Redesigning a nanobody against an MmcQ/YjbR family protein

Our target is an MmcQ/YjbR family DNA-binding protein from Eubacteriales: MTGRELTGLCLTWPDAYEDYPFGDEWAVLRHRGTHKIFAMVFEREGKLLMNLKCEPMQAEFWRKVHPQVTPGYHMNKTHWNTIDVNGGLEEETLRGMIDHSWELTAPRERRKSR

Our starting binder is this nanobody, numbered sequentially along its chain: QVQLQESGGGLVQAGGSLRLSCTTSGFTLSNAYASWFRQAPGEEREFVGAIKWSTGRTDYADSVKGRFTISRDNAKNTFYLQMNSLKTEDTAVYYCAALARRRRSSPGRSFFLYWGQGTQVTVSS

Co-folded model of the target and the binder:
């Protein structure tokens, strides 16, 4: 999967748009209404990486079961993970992580009732 | 309602064995991770191990590798923690947990971490 393909995937979530506040090396995926970030897509050391927001205990869980998941790079490490996108994660797992981040950063009126 | 319930905790001598069970209801395990955590007095809850339900792949904390085994029984919606060669430092409340996607009508299907209530395991010297 390429960075363009990954960014395109993130844009399929409702009200998502891409922004480049740090130049074209880092794609920042935001909610249109609030402009909150739900994903960041970048390359480092030849790897395609993505930062995603995650509930703290779930974030620790992912880090323990998947070596592709590490504490957030340049983000709050309690609430953000960095994912090695081409590191062998199943696509359904990756989509679930993106959706989780999108939901956590969405306006309350758009969040699903729990 | 998603529910998880542990059973099988108790008192055991060091070097002994114990098997914990976790019965689940209210969700589909096919895309879930079933897991065990533990919490010793005065400590934070820590990961023990997990099994990916669909594949059977297991992952363990370094402190329990080779001694603990997670298994599953799909027909009973139950998963297990077999604990062998127990040490006094294994004394803790053991929690089963499931990382699973909620069933919903919307296009997004986030993962949630669901918890049991815990069962005490005490390892005496």
């Amino acid at each position: 999967m390429t960075g363009r393909e990954l960014t395109g995937l993130c844009l399929t979530w409702p009200d998502a748009y891409e922004d480049y506040p740090f130049g074209d090396e880092w794609a920042v995926l935001r909610h249109r209404g609030t402009h909150k970030i739900f994903a960041m897509v970048f390359e480092r050391e030849g790897k395609l990486l993505m930062n995603l927001k995650c509930e703290p205990m779930q974030a620790e869980f992912w880090r323990k079961v998947h070596p592709q998941v590490t504490p957030g790079y340049h983000m709050n490490k309690t609430h953000w993970n960095t994912i090695d996108v081409n590191g062998g994660l199943e696509e359904e797992t990756l989509r679930g992580m993106i959706d989780h981040s999108w939901e956590l950063t969405a306006p309350r009126e758009r969040r699903k009732s729990r | 309602q998603v529910q998880l319930q542990e059973s099988g905790g108790g008192l055991v001598q060091a070097g002994g064995s114990l098997r914990l069970s976790c019965t689940t209801s209210g969700f589909t395990l096919s895309n879930a991770y079933a897991s065990w955590f533990r919490q010793a007095p005065g400590e934070e809850r820590e990961f023990v191990g997990a099994i990916k339900w669909s594949t059977g792949r297991t992952d363990y904390a370094d402190s329990v590798k080779g001694r603990f085994t997670i298994s599953r029984d799909n027909a009973k919606n139950t998963f297990y923690l077999q604990m062998n060669s127990l040490k006094t430092e294994d004394t803790a409340v053991y929690y089963c947990a499931a990382l699973a996607r909620r069933r919903r009508s919307s296009p997004g299907r986030s993962f949630f971490l669901y918890w049991g209530q815990g069962t005490q395991v005490t390892v005496s010297s």

All the structures are modeled, and every effect on binding is an estimate that no experiment has tested.

We begin in the binder's CDR3 with F112->Y, where the phenylalanine only grazes target Q58. The variant is predicted to bind about as well as the starting design, which remains the running best. The added hydroxyl hydrogen-bonds to target E103 and the ring meets target R114, with no evident benefit.

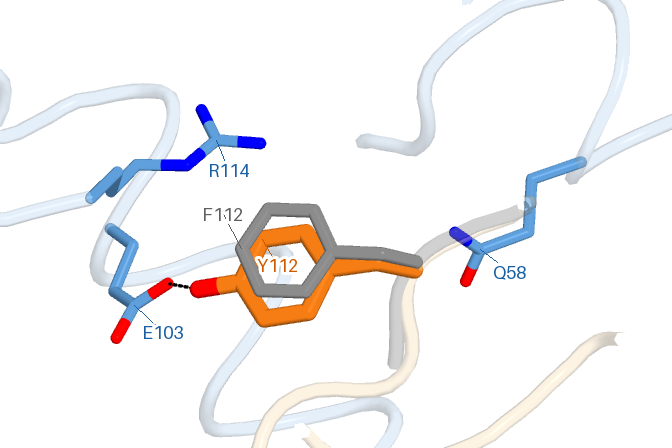
Binder F112->Y, with the old side chain gray, the new one orange, and target Q58, E103 and R114 blue. The close-ups each come from a single predicted structure, whose polar contacts are dashed; some don't hold up in repeat predictions, and the text doesn't count them.

Next comes Y33->N in CDR1. This tyrosine lies against target F61, W62, V65 and H66, and hydrogen-bonds to that histidine. After the substitution, the binder is expected to bind far more loosely. No reliable pose emerges, but asparagine is presumably too small and polar to cover this largely hydrophobic patch.

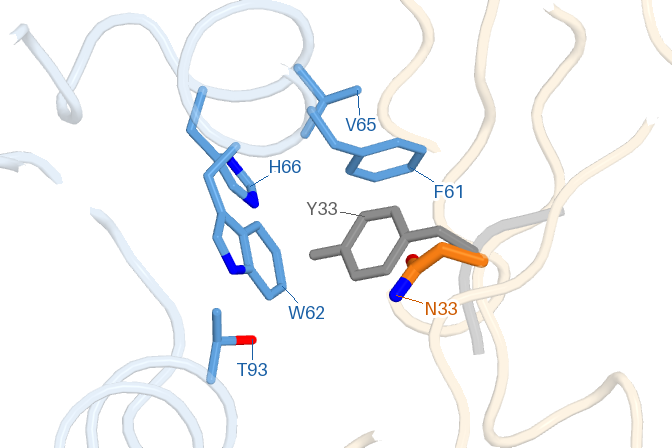
Binder Y33->N, laid onto the earlier pose, beside target F61, W62, V65 and H66.

Y33->G removes the side chain from that same patch altogether. The prediction places it far below the running best. Again the pose is uncertain, and the likely cost is the loss of both ring and hydroxyl.

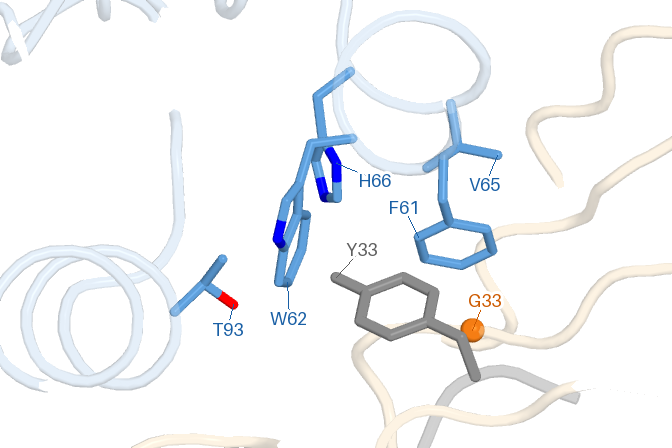
Binder Y33->G beside target F61, W62, V65 and H66.

Y33->M offers the patch a flexible hydrophobic chain. In the model, this change seems to hurt. Methionine still reaches target F61 and V65 but loses W62 and H66. Since it costs less than asparagine or glycine, hydrophobic bulk probably does part of tyrosine's job.

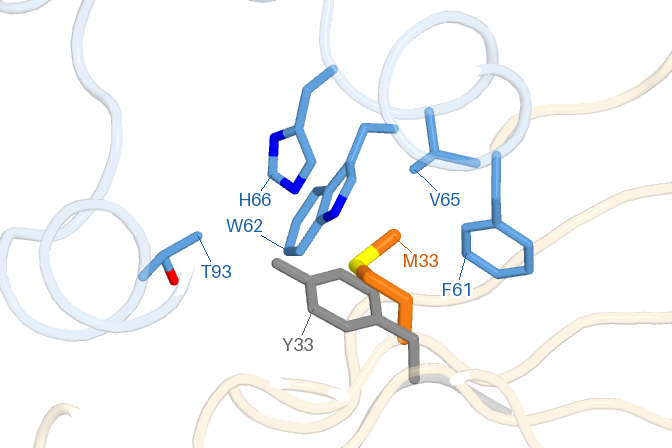
Binder Y33->M beside target F61, W62, V65 and H66.

Back in CDR3, S110->P replaces a serine that hydrogen-bonds to target D99, E103 and the backbone of H100. This is predicted to make a looser binder. Proline still touches D99 and H100, but it has neither a hydroxyl nor a backbone NH, and the missing hydrogen bonds plausibly explain the loss.

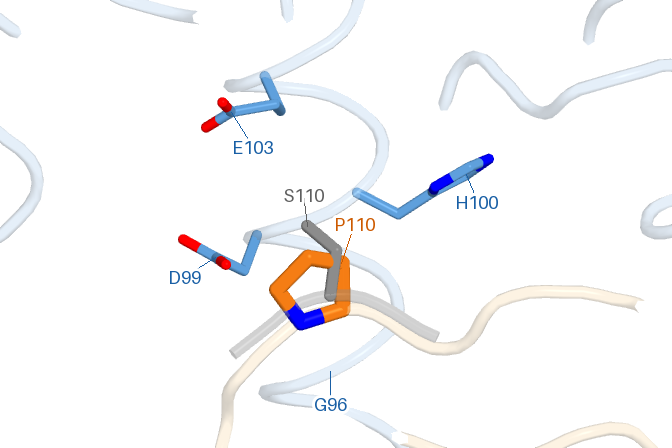
Binder S110->P beside target D99, H100 and E103.

Now consider R101->L in CDR3, where arginine hydrogen-bonds to the backbone of target E92. The variant is expected to bind more avidly, and it becomes the running best. Leucine rests against E92, while binder P107 gains contact with target P14. Perhaps a compact nonpolar side chain lets the loop settle better than a long charged one does.

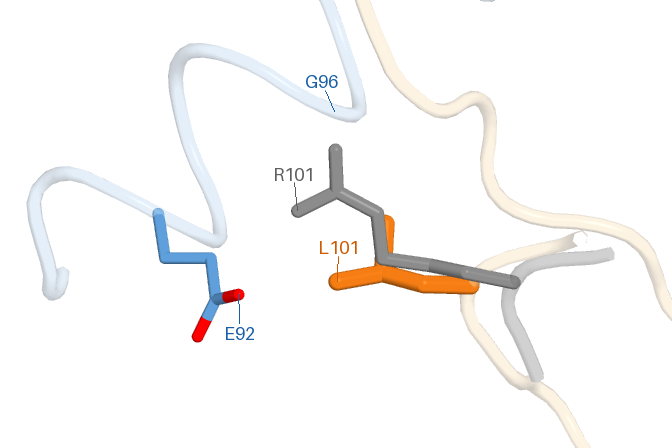
Binder R101->L beside target E92 and G96.

With L101 carried forward, A50->L enlarges a CDR2 residue that touches target F61. Now the binder is predicted to hold more loosely. Leucine meets target V65 instead, and binder Y33 loses its own contact with V65. The extra bulk appears to push its neighbors into a poorer arrangement.

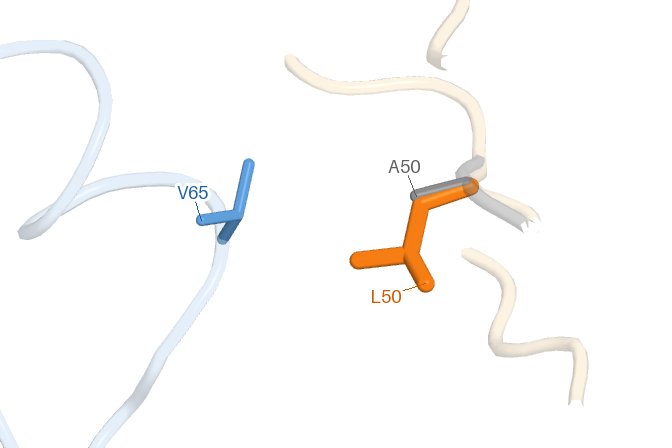
Binder A50->L beside target V65, with the old binder laid onto the new pose.

F112->Y returns on the current background, the phenylalanine still just brushing target Q58. The calculation places it level with the running best. Tyrosine again hydrogen-bonds to target E103, perhaps only repaying the cost of taking both groups from water. Phenylalanine stays.

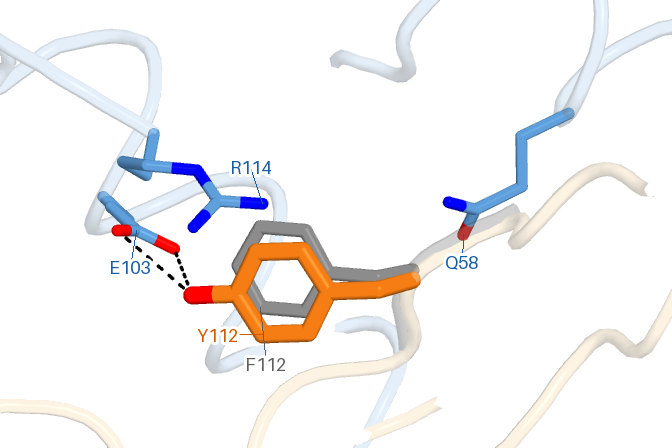
Binder F112->Y beside target Q58, E103 and R114.

L99->T alters a CDR3 leucine nestled against target Q58, F61 and W62. This change seems to hurt predicted binding badly. With no trustworthy pose, we can only infer that a shorter, more polar side chain fails to fill the space beside those aromatic rings.

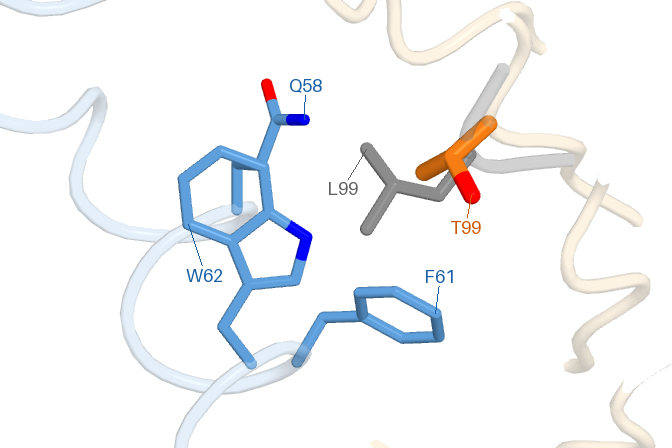
Binder L99->T beside target Q58, F61 and W62.

In CDR1, N31->K replaces an asparagine that hydrogen-bonds to target E92. This is expected to make the binder neither tighter nor looser, so it is set aside. Lysine forms a salt bridge with E92, apparently trading one polar contact for another of similar worth.

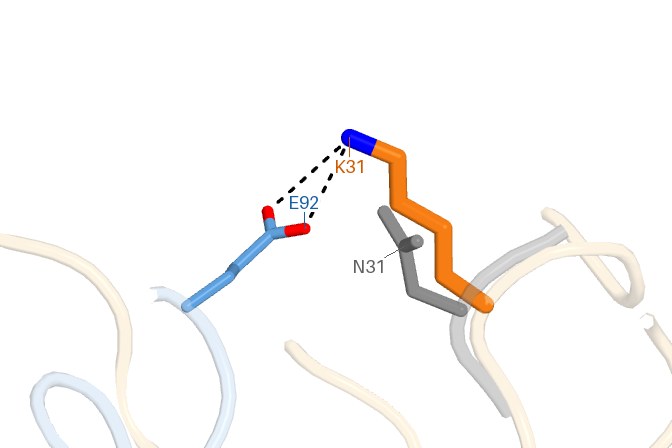
Binder N31->K beside target E92.

Next is F111->S in CDR3. The ring sits against target W62, T93 and G96, while its backbone hydrogen-bonds to target Q58 and H100. The variant is predicted to bind far less avidly. Serine retains only the backbone bond to Q58, which suggests that the ring anchors the loop between the target's helices.

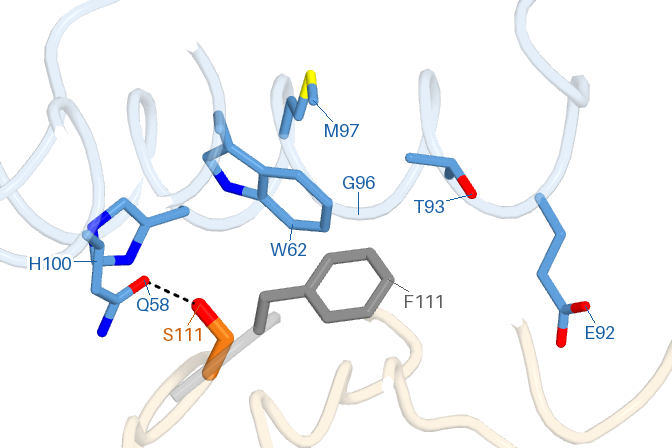
Binder F111->S beside target Q58, W62, T93, G96 and H100.

Two CDR3 substitutions now arrive together, S106->A and L113->E. The serine hydrogen-bonds to target D99, and the leucine touches target M57 and F61. After both, modeled binding is much looser. Alanine makes no lasting contact, while glutamate keeps M57, loses F61 and hydrogen-bonds to target Q58. A charge beside hydrophobic residues may be costly, as may the lost serine bond, but we cannot separate the two.

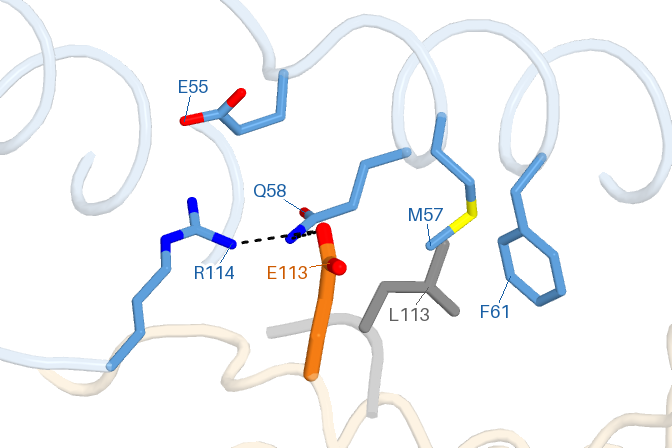
Binder L113->E beside target M57, Q58 and F61.

F111->W puts a larger ring where phenylalanine meets target W62, T93 and G96. The prediction places it above the running best, and we carry it forward. Tryptophan keeps those contacts, reaches target M97 and hydrogen-bonds to the backbone of T93. Fuller packing and the indole NH probably outweigh the hydrogen bonds that binder S110 loses to target D99.

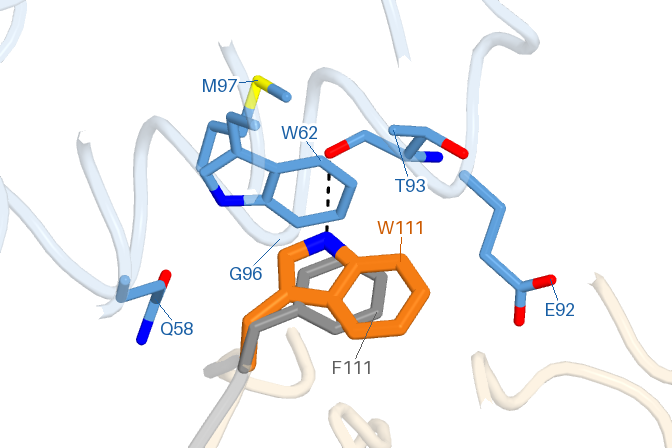
Binder F111->W beside target W62, T93, G96 and M97.

N31->T revisits the CDR1 asparagine, which by now only skims target E92. The change seems to do nothing for predicted binding and is left behind. Threonine's contact is just as faint, as we might expect at the interface's rim.

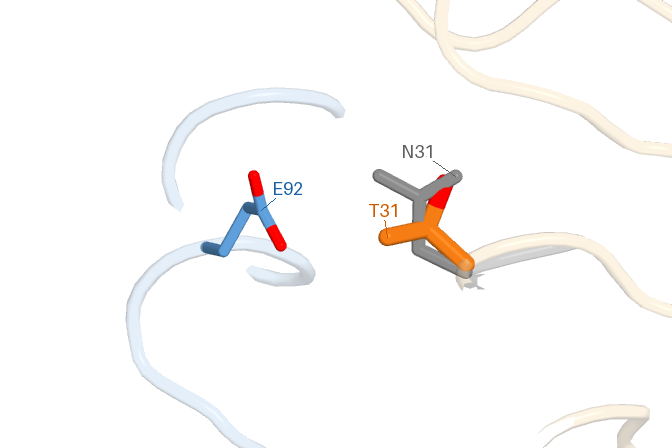
Binder N31->T beside target E92.

S110->Y replaces a serine that now touches target D99 and hydrogen-bonds to the backbone of target H100. This is expected to make a far looser binder. Tyrosine contacts target D99, H100 and E103, and its backbone bonds to D99, but the bond to H100 disappears. The contacts alone hardly explain so large a drop, though the ring may crowd the helix.

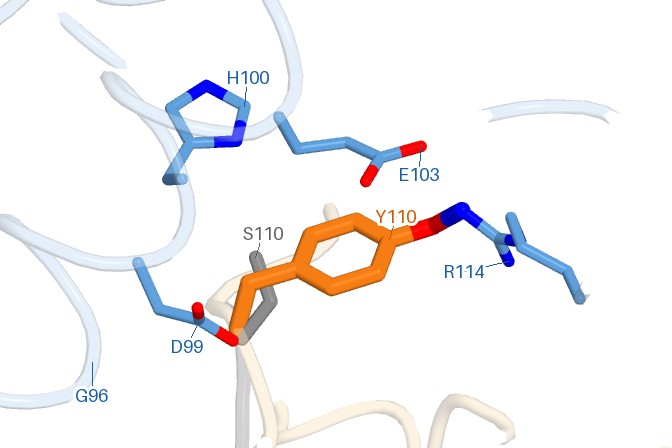
Binder S110->Y beside target D99, H100 and E103.

Another pair combines S110->T, at the serine beside target D99 and H100, with F112->R, at the ring that grazes target Q58. The variant is predicted to bind more avidly and becomes the running best. Threonine preserves the serine's contacts, and arginine forms a salt bridge with target E103. Charge pairing and a stiffer loop could each contribute, but this trial alone credits neither.

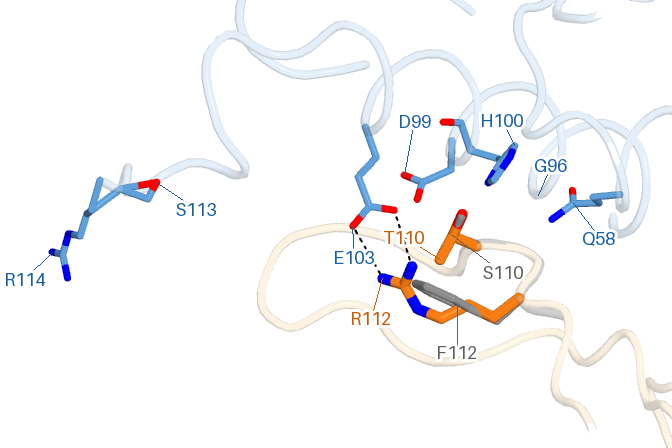
Binder S110->T and F112->R beside target Q58, D99, H100 and E103.

In CDR2, R57->S shortens an arginine that hydrogen-bonds to the backbone of target V65. Afterward, the binder is expected to bind as before. Serine has no persistent contact with the target, so that bond seems dispensable. The running best keeps its arginine.

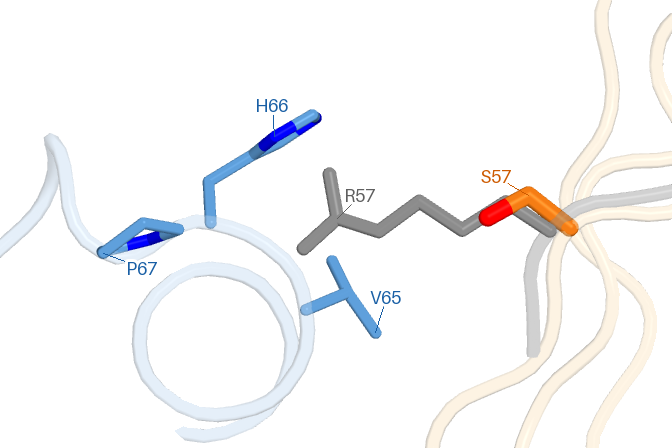
Binder R57->S beside target V65, H66 and P67.

With binder R112 in place, T110->S removes a methyl group from the residue that touches target D99 and bonds to the backbone of target H100. The calculation puts it below the running best, so threonine stays. Serine keeps both contacts and even adds a hydrogen bond to H100, so the local contacts do not explain the result. Threonine itself evidently contributes here, perhaps because its branching steadies the loop.

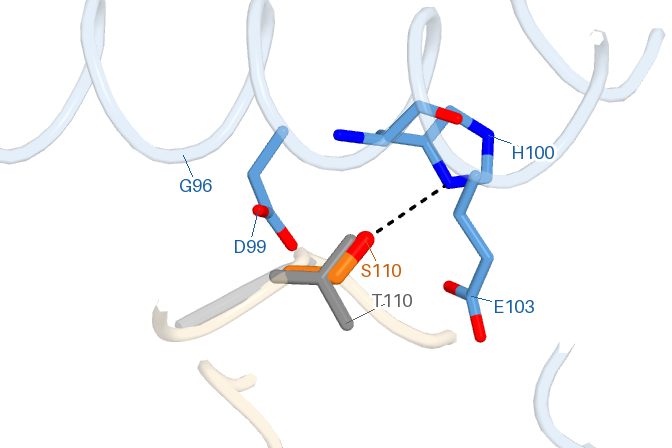
Binder T110->S beside target D99, H100 and E103.

The best design overall carries R101->L, S110->T, F111->W and F112->R. Its interface is modeled with confidence, and it is predicted to bind far better than the start.

Here is its sequence: QVQLQESGGGLVQAGGSLRLSCTTSGFTLSNAYASWFRQAPGEEREFVGAIKWSTGRTDYADSVKGRFTISRDNAKNTFYLQMNSLKTEDTAVYYCAALALRRRSSPGRTWRLYWGQGTQVTVSS

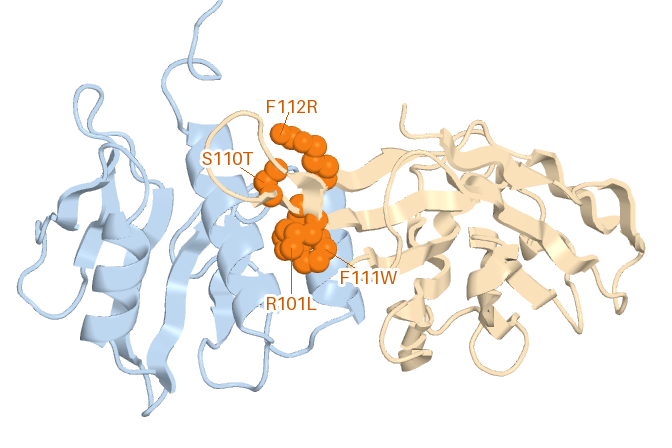
The whole final complex, with the target pale blue, the binder pale orange and the substituted side chains as orange spheres.

So what does this target want from a binder? The predictions favor hydrophobic cover over target M57, F61, W62 and V65. On the binder, that means tyrosine at 33, leucine at 99 and a large aromatic at 111, preferably tryptophan. Binder position 50 does better with alanine than leucine, and 101 with leucine than arginine. Leucine at 113 looks worth keeping, though it changes only within a pair.

Along the target helix bearing D99, H100 and E103, the predictions favor a small hydroxyl-bearing residue at binder 110, with threonine preferred alongside arginine at 112, whose own contribution is never isolated. Binder positions 31 and 57 seem tolerant. The things to avoid, on these predictions, are small or polar replacements at binder 33, 99 and 111, extra bulk at 50, and proline or a large ring at 110.